# Fitting an antibody to a helix-turn-helix surface

A helical surface poses an awkward chemical problem: charged side chains stand beside hydrophobic ones, and the connecting loops expose backbone groups to water. A binder has to cover the nonpolar parts while compensating the polar groups it dehydrates. Here the target was a helix-turn-helix domain-containing protein from Bradyrhizobium, and the binder was an antibody Fv. All structures and binding outcomes were computational estimates, and none was measured.

Target sequence: MDQQKLDRAIGRRLKTLRTQAGMTLNELAGRSGVSRAMIGRVERAQSSATAALLNKLCAALDVTLSDVVALAEKPPERLVRLGG

Starting design: VH: EVQLQESGPSLVKPSQTLSLTCSVTGDSVSEGIWSWIRKFPGNKLEYMGYIYLSGSTLYHPSLKSRISITRDTSKNQYYLQLNSVTTEDTATYYCASGFGIVWGAGTTVTVSS VL: DIVLTQSPATLSVTPGDSVSLSCRASQSISSWLHWYQQKSHESPRLLIKYATTLESGIPSRFSGSGSGTDFTLSINSVETEDFGMYFCQQVNNRLKTFGGGTKLEIK

Here is the predicted structure of the unmutated complex.
Amino acid sequence: MDQQKLDRAIGRRLKTLRTQAGMTLNELAGRSGVSRAMIGRVERAQSSATAALLNKLCAALDVTLSDVVALAEKPPERLVRLGG
Amino acid sequence: EVQLQESGPSLVKPSQTLSLTCSVTGDSVSEGIWSWIRKFPGNKLEYMGYIYLSGSTLYHPSLKSRISITRDTSKNQYYLQLNSVTTEDTATYYCASGFGIVWGAGTTVTVSS
Amino acid sequence: DIVLTQSPATLSVTPGDSVSLSCRASQSISSWLHWYQQKSHESPRLLIKYATTLESGIPSRFSGSGSGTDFTLSINSVETEDFGMYFCQQVNNRLKTFGGGTKLEIK
């Protein structure tokens, strides 16, 4: 797994979830207990998020850690992506 | 920016399956959370369920045996399937981003013989 | 399930009146509550998010207050376009729930 690719995916997913929840970075920081600066760095993939940090963000966003870190691109042996 | 539009039949017979499509623009259905909500005659709103970015779903307990929410990321659409409908399923159906921040226009479905 | 009880069910007012709409939760939901307006033949419109934050583009005559179990939507000087249904929604629990609504109608 390319860590940089995973970090970009997590950052994108967290930003989408935050904006869908109608939260600013400051509001997510207040609700999660993670600093605004750290959330910003994680969203921009400038820092790798620890499991502990992700759990705090996920709790505030009402999602599970596995929802955010899942390999959405089809695990080879168990999942077939259907078109159309 | 983000826009959602419901489509599907306006009339469904009892015992049939209701199938609705939500077409999304301005954001990707593979990112985030996408919901179905319905409004009954009498103005009661019910959160039917949602699909997470991972593909996992959460459904209202009263619907869990009859509901399926799925998506097609290549078309940027997600879907509601509600099996074995009765007249009590007559409602206006909305798709929504996240937990209800941006809503579609809604589509009214009548379940009647 | 978290039950949200909105009161009154109907509120009849004259344009220019100031009003308060109540939403009471069956257990604490902290500040995890949204307020929506729905006019006839329209989809719901978000007014207030997280109990007190005014959504962009919503007139400042709308405000929200409360935390825990008791929440209030206030409209200072009701305008004719404000008549319609108002709903609260809790987003504290994984299963989101709505209040039964308050109808704001012209007296």
């Amino acid at each position: 797994m390319d860590q940089q690719k995973l970090d970009r995916a997590i950052g994108r997913r967290l930003k989408t979830l935050r904006t869908q929840a109608g939260m600013t970075l400051n509001e997510l920081a207040g609700r999660s207990g993670v600093s605004r600066a750290m959330i910003g760095r994680v969203e921009r993939a400038q820092s790798s998020a620890t499991a502990a940090l992700l759990n705090k963000l996920c709790a505030a966003l009402d999602v599970t850690l596995s929802d955010v870190v899942a390999l959405a691109e089809k695990p080879p042996e168990r999942l077939v992506r259907l078109g159309g | 920016e983000v826009q959602l539009q419901e489509s599907g039949p306006s009339l469904v017979k009892p015992s049939q399956t209701l199938s609705l499509t939500c077409s999304v623009t301005g954001d990707s259905v593979s990112e985030g959370i996408w919901s179905w909500i319905r409004k009954f005659p009498g103005n009661k709103l019910e959160y039917m369920g949602y699909i997470y970015l991972s593909g996992s779903t959460l459904y209202h307990p009263s619907l869990k045996s009859r509901i399926s929410i799925t998506r097609d990321t290549s078309k940027n659409q997600y879907y509601l399937q509600l099996n074995s409908v009765t007249t009590e399923d007559t409602a206006t159906y909305y798709c929504a981003s996240g937990f209800g921040i941006v809503w579609g226009a809604g589509t009214t479905v009548t379940v009647s013989s | 399930d978290i039950v949200l009880t909105q009161s009154p069910a109907t509120l009849s007012v004259t344009p220019g009146d100031s009003v308060s709409l109540s939403c009471r939760a069956s257990q604490s939901i902290s500040s995890w509550l949204h307020w929506y307006q729905q006019k006839s033949h329209e989809s719901p419109r978000l007014l207030i998010k997280y109990a007190t934050t005014l959504e962009s583009g919503i007139p400042s005559r709308f405000s929200g207050s409360g935390s825990g179990t008791d929440f209030t939507l206030s409209i200072n000087s009701v305008e004719t376009e404000d008549f319609g249904m108002y709903f609260c929604q809790q987003v504290n629990n994984r299963l989101k729930t709505f209040g039964g609504g308050t109808k704001l109608e012209i007296k």

Binder residues are marked VH or VL, and numbering runs sequentially along each chain.

## The light-chain edge and the CDR-H1 loop

Round 1 examined VL Y50L/R94K. Predicted binding was diminished, and the starting design remained the running best. In CDR-L2, leucine kept the tyrosine's contacts with target Met23 and Arg31 but could not supply its hydrogen bond to the target Ala21 backbone. In CDR-L3, lysine lost the arginine's faint contact with target Asp62 and Thr64. The missing hydrogen bond was a plausible cost, although the pose also shifted.

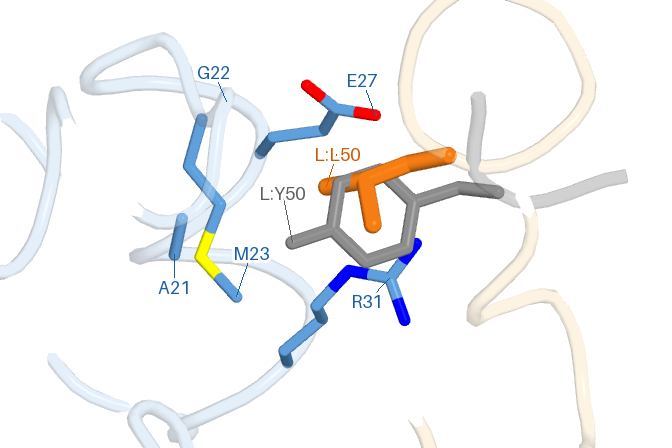
VL Y50L near target Ala21, Met23 and Arg31, with the old side chain gray, the new one orange and target residues blue. The close-ups each come from a single predicted structure, whose polar contacts are dashed; the text counts only contacts that most of the models share.

In round 2, the VH I33Q/S56G variant was predicted to bind better than the running best, and both substitutions were carried forward. VH Ile33 had rested against target Leu17 and Val63, with a backbone hydrogen bond to Gln20. Glutamine instead bonded to the target Leu61 backbone and lay against Asp62 and Val63, while VH Gly56 gave up a marginal contact with target Asp67. The pose moved, adding hydrogen bonds from VH Asp27 and Glu31 to target Gln20, and from VH Tyr50 to the target Asp62 backbone. The gain may have reflected this whole rearrangement.

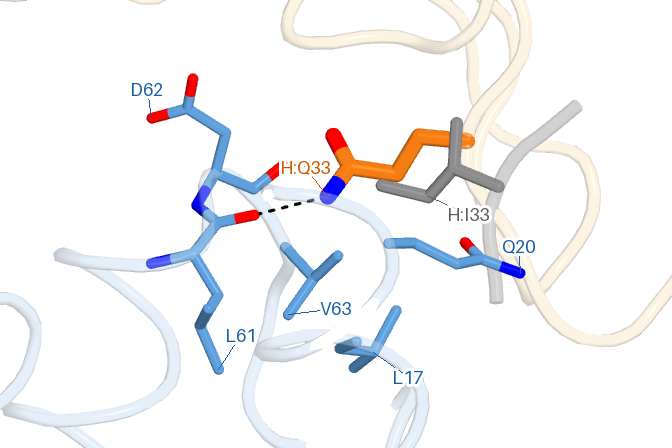
VH I33Q among target Leu17, Gln20, Leu61, Asp62 and Val63.

In round 3, the modelled affinity of VH I101L/VL Y50R came out far behind the running best. VH Leu101, in CDR-H3, kept contact with target Ala21 but lost Gly22. VL Arg50 formed a salt bridge with target Glu27 and bonded to the Gly22 backbone, giving up the tyrosine's hold on Ala21 and Met23. An attractive charge pair apparently could not cover the combined losses.

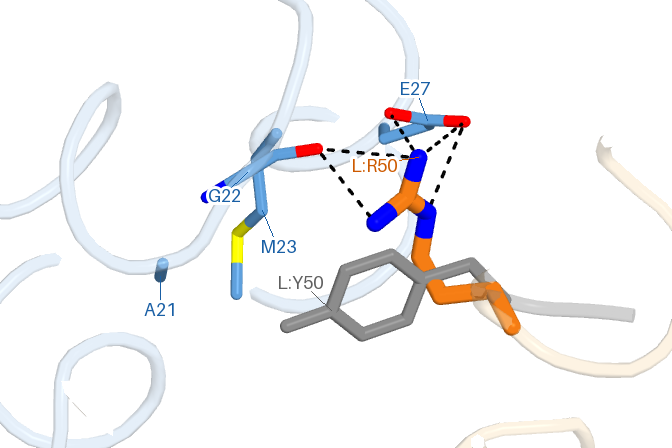
VL Y50R beside target Ala21, Gly22, Met23 and Glu27.

Round 4 turned to VH G32A/VL N92L: this variant was predicted to bind worse. VH Ala32 only grazed target Gln20, as glycine had, and VL Leu92 gained a backbone hydrogen bond to target Arg31. Elsewhere, VH Tyr50 lost its bond to target Asp62 and VL Trp32 lost contact with target Gly30, so the cost may have been indirect.

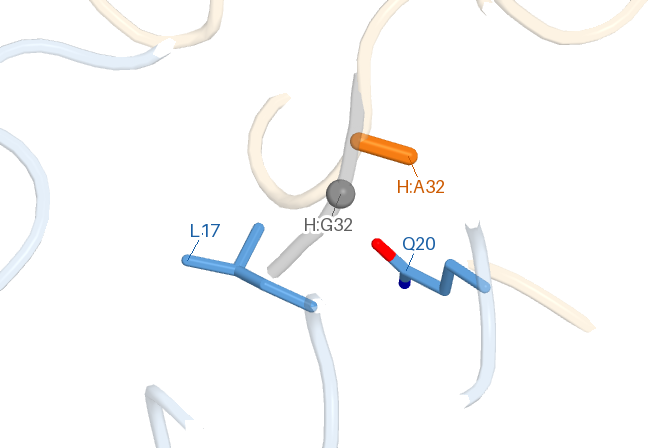
VH G32A near target Leu17 and Gln20.

## Around CDR-L2 and CDR-H2

Round 5 examined VH S30L/I101V. Computed binding was essentially unaffected, and neither substitution was kept. VH Leu30 stayed at the fringe, near target Arg13 and Leu71, while the shorter VH Val101 held target Ala21 but lost Gly22. Since that loss was tolerated here, it probably did not explain round 3.

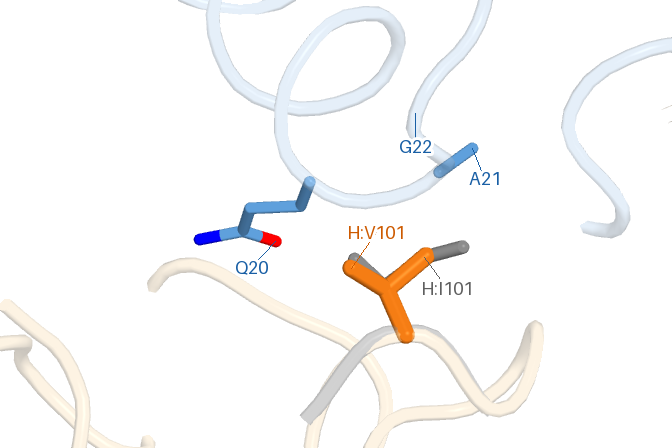
VH I101V beside target Gln20, Ala21 and Gly22.

According to the prediction for round 6, VL T53R/N92K bound better than the running best, which it replaced. VL Thr53 had hydrogen-bonded to target Glu27. The longer, positive arginine made a salt bridge there, lay against target Thr24 and took over a bond to the target Gly22 backbone from VL Lys49. VL Lys92 gained a backbone bond to target Arg31, but leucine had done so in round 4 without an overall gain. Arginine was thus the likelier contributor, though it was not tested alone.

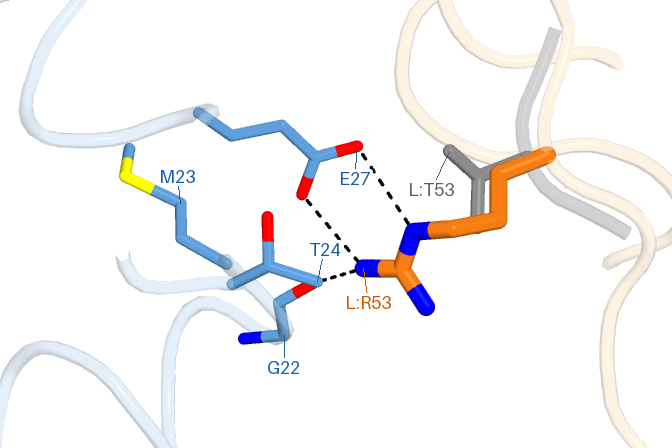
VL T53R with target Gly22, Thr24 and Glu27.

In round 7, the predicted affinity of VH Y50H/L53Y fell far behind the running best. In CDR-H2, the shorter VH His50 lost the hydrogen bond to the target Asp62 backbone. VH Tyr53 added hydrogen bonds to target Arg13 and the Asp67 backbone but abandoned the leucine's contacts with target Leu17 and Leu71. Polar bonds must compete with water, and these may have been a poor exchange for hydrophobic contact.

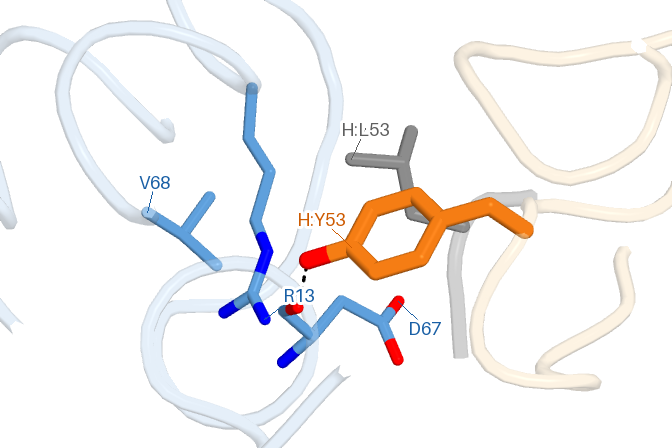
VH L53Y near target Arg13, Asp67 and Val68, with the old binder laid onto the new pose.

Round 8 brought VH G32R/VL Y50F: the variant was expected to bind worse. VH Arg32 settled against target Gln20, while VH Asp27 lost its bond to that residue. VL Phe50 preserved the ring's contacts with target Met23 and Glu27 but had no hydroxyl for the Ala21 backbone. This again suggested a role for that hydrogen bond, although the CDR-H1 change could also have contributed.

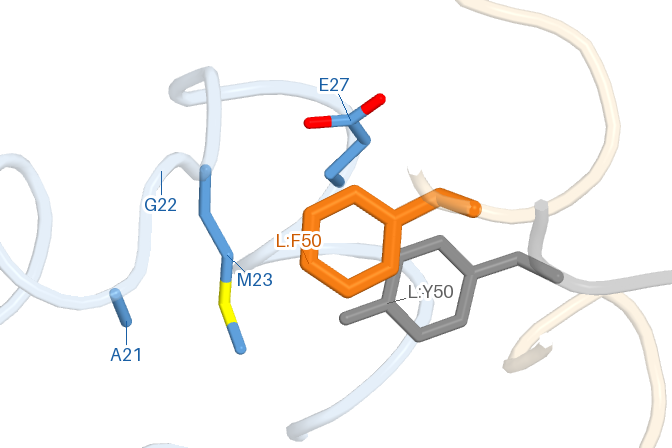
VL Y50F beside target Ala21, Met23 and Glu27.

## The heavy-chain face

Round 9 examined VH D27N/E31Q. Predicted binding was about unchanged, so the running best stood. With both acids turned into amides, VH Asn27 lost its hydrogen bond to target Gln20, and VH Gln31 replaced a salt bridge to target Arg13 with a hydrogen bond while keeping its backbone bond to Gln20. Negative charge seemed dispensable on this edge.

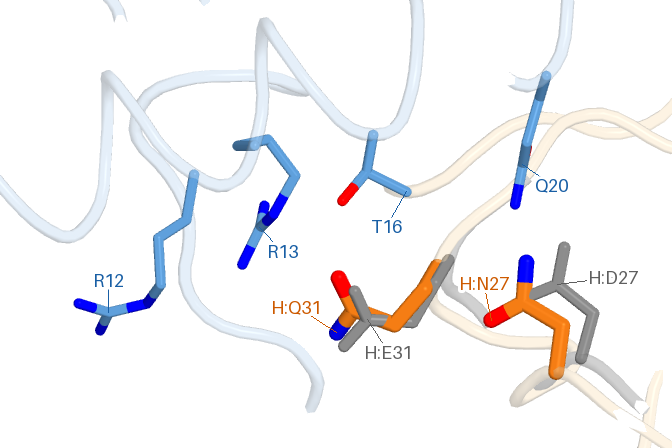
VH D27N/E31Q near target Arg12, Arg13, Thr16 and Gln20.

In round 10, VH Q33L/G98I was predicted to bind better and became the running best. VH Leu33 surrendered the glutamine's bond to target Leu61 but kept contact with Val63, a suitable nonpolar partner. VH Ile98 just reached target Leu61 and Asp62, where glycine had made no steady contact, and VH Leu53 gained a backbone bond to target Asp67. Better filling of space or a stiffer CDR-H3 might have helped, but the contacts alone did not explain the gain.

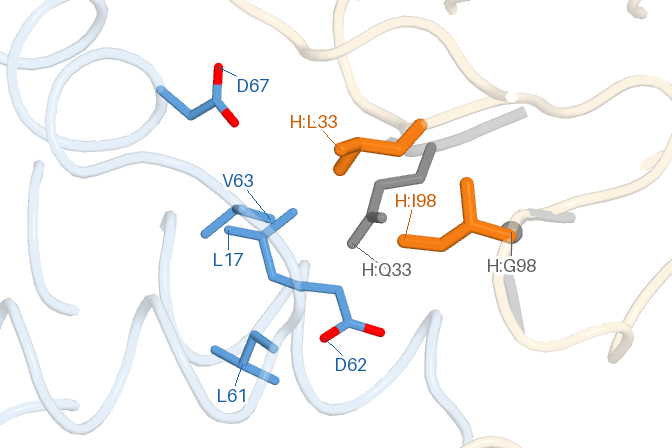
VH Q33L/G98I with target Leu61, Asp62 and Val63.

In round 11, the computed affinity of VH L53F/VL R53Y came out far behind. VH Leu53 had fitted against target Arg13, Leu17 and Asp67, and VL Arg53 had paired with target Glu27. The variant could not be placed reliably on the target, so crowding by the rings and loss of the charge pair remained conjectures.

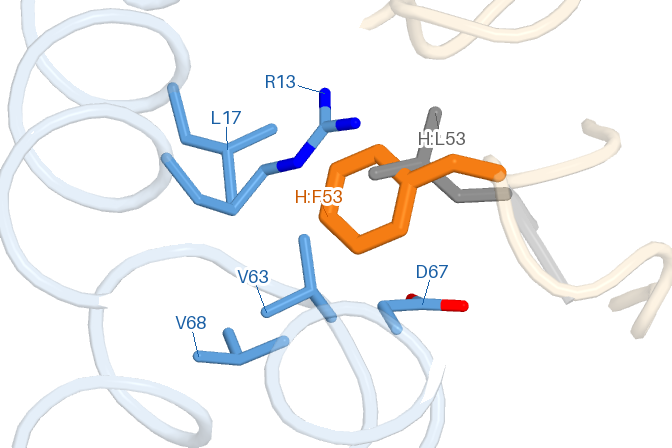
VH L53F near target Arg13, Leu17 and Asp67, with the variant laid onto the earlier design's pose.

## Across the two variable domains

Round 12 turned to VL W32H/R94H: predicted binding was far worse. In CDR-L1, VL Trp32 had spanned target Glu27, Gly30 and Arg31, whereas the smaller histidine covered only Arg31. VL His94 hydrogen-bonded to target Asp62 but lost the arginine's bond to the Val63 backbone. VH Tyr50 and Tyr52 also lost contacts with that target loop, suggesting that the disturbance spread across the interface.

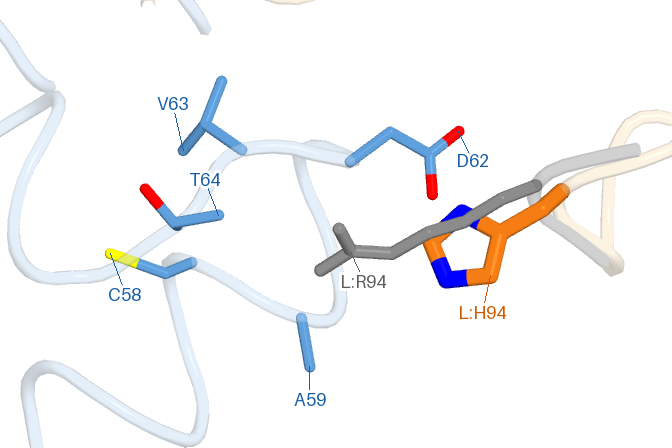
VL R94H beside target Asp62, Val63 and Thr64.

Round 13 examined VH E31G/VL Y50R. Modelled binding was greatly diminished. VH Gly31 kept the backbone bond to target Gln20 but lost the salt bridge to Arg13. VL Arg50 touched target Glu27 without engaging Ala21 or Met23. Because round 9 had tolerated losing that salt bridge, suspicion fell on the missing tyrosine, though glycine might also have loosened CDR-H1.

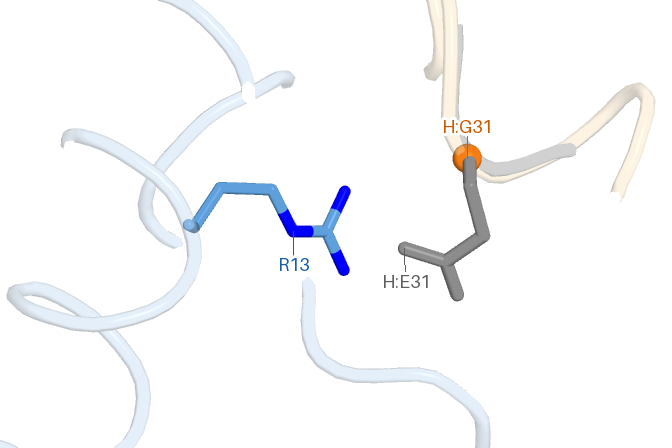
VH E31G near target Arg13.

According to the prediction for round 14, VH L33I/VL W32E bound far worse than the running best. VH Ile33 kept contact with target Val63 and added Leu17. VL Glu32 formed a salt bridge with target Arg31 but left Glu27 and Gly30 uncovered, and CDR-H2 lost bonds to target Asp62 and Asp67. As in round 12, a broad ring seemed to suit this helix better than a smaller polar group.

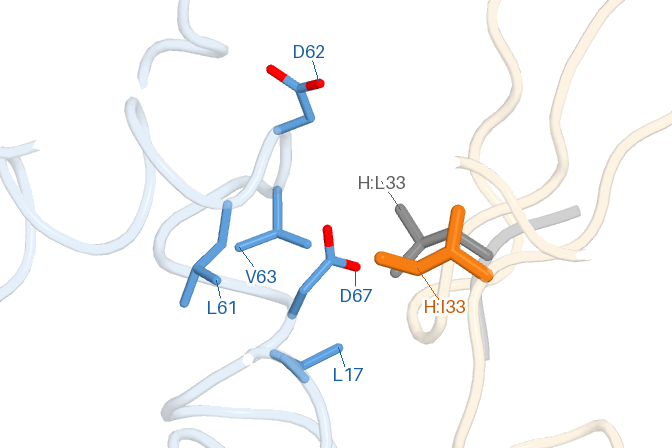
VH L33I among target Leu17, Leu61 and Val63.

## The CDR3 loops and their neighbours

In round 15, the predicted affinity of VH L33V/F99S trailed the running best by a wide margin. VH Phe99 had lain across target Ala21, Met23, Leu61 and Asp62, while serine merely brushed Gln20 and Ala21. VH Val33 traded contact with target Val63 for a backbone bond to Gln20, and the pose shifted. Shrinking both side chains probably left the hydrophobic centre underfilled.

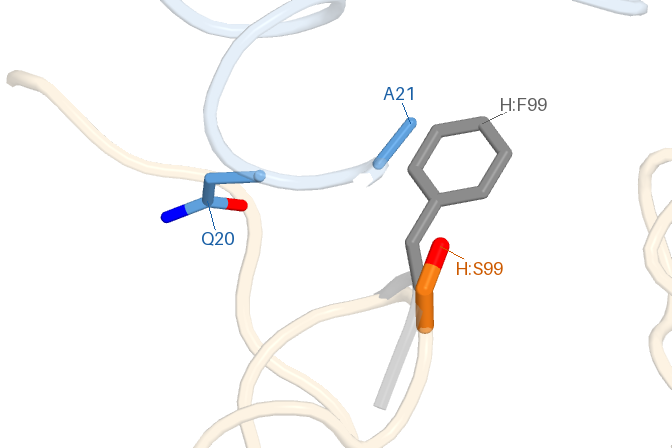
VH F99S near target Gln20 and Ala21, with the old binder laid onto the new pose.

Round 16 brought VL N93P/R94K: the variant was computed to bind far worse. VL Pro93 made fuller contact with target Asp62 than asparagine had, but VL Lys94 scarcely reached it and lost the bond to the target Val63 backbone. Lysine kept the charge without arginine's flat, hydrogen-bonding guanidinium group, which may have mattered. Proline could also have distorted CDR-L3.

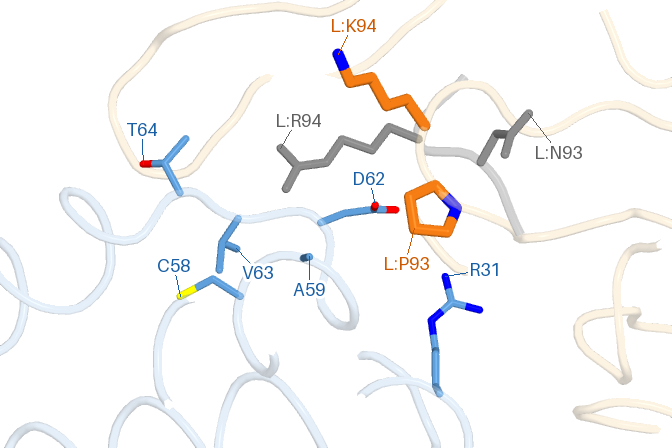
VL N93P/R94K with target Asp62, Val63 and Thor64.

Round 17 examined VH I98G/VL R53T, which restored two starting residues. Predicted binding was sharply diminished, and no dependable pose emerged. The substitutions removed the isoleucine near target Leu61 and Asp62 and the arginine that had engaged target Gly22, Thr24 and Glu27. At least one of them appeared important, but their shares could not be separated.

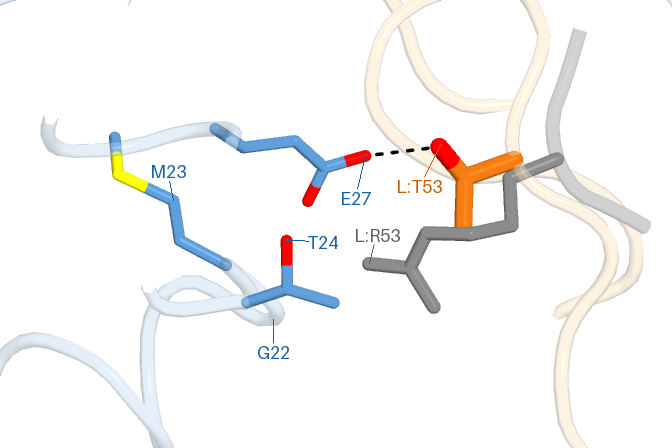
VL R53T beside target Gly22, Thr24 and Glu27.

In round 18, VL V91I/K96R was predicted to bind much like the running best and was not adopted. VL Ile91 kept the valine's backbone bond to target Arg31. VL Arg96 preserved the salt bridge to target Asp62, and VL Arg94 gained one there. However, VL Arg96 also approached the like-charged target Arg31, and VL Lys92 lost its bond to that residue, so gains and costs may have cancelled.

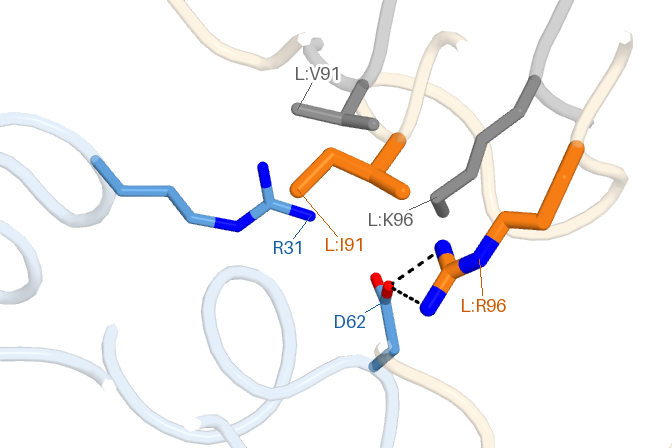
VL V91I/K96R near target Arg31 and Asp62.

## The whole interface

The overall best was the round 10 design, which carried VH I33L/S56G/G98I and VL T53R/N92K and was predicted to bind far better than the start, with a confidently modelled interface.

Final design: VH: EVQLQESGPSLVKPSQTLSLTCSVTGDSVSEGLWSWIRKFPGNKLEYMGYIYLSGGTLYHPSLKSRISITRDTSKNQYYLQLNSVTTEDTATYYCASIFGIVWGAGTTVTVSS VL: DIVLTQSPATLSVTPGDSVSLSCRASQSISSWLHWYQQKSHESPRLLIKYATRLESGIPSRFSGSGSGTDFTLSINSVETEDFGMYFCQQVKNRLKTFGGGTKLEIK

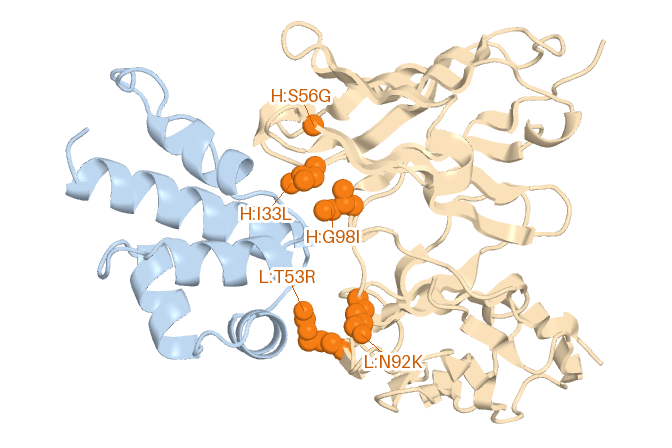
The final complex, with the target pale blue, the binder pale orange and side chains that differ from the start as orange spheres.

Because substitutions came in pairs, the preferences of single positions remained inferences. The predictions favored a hydrophobic centre, with VH Phe99 over target Ala21, Met23 and Leu61, VH Ile98 alongside, VH Leu33 on target Val63 and VH Leu53 on target Leu17. Beside it they favored the broad ring of VL Trp32, both the ring and the hydroxyl of VL Tyr50, and the long, positive VL Arg53 opposite target Glu27. For the target's Asp62 loop, they favored hydrogen bonds to its backbone from VH Tyr50 and VL Arg94, with lysine or arginine at VL position 96.

Neutral amides at VH positions 27 and 31 were tolerated, as was valine at VH position 101. The changes to avoid, by these predictions, were shrinking the contacting aromatics, putting a ring at VH position 53, replacing VL Arg53 or Arg94, and buying a new salt bridge at the price of existing packing.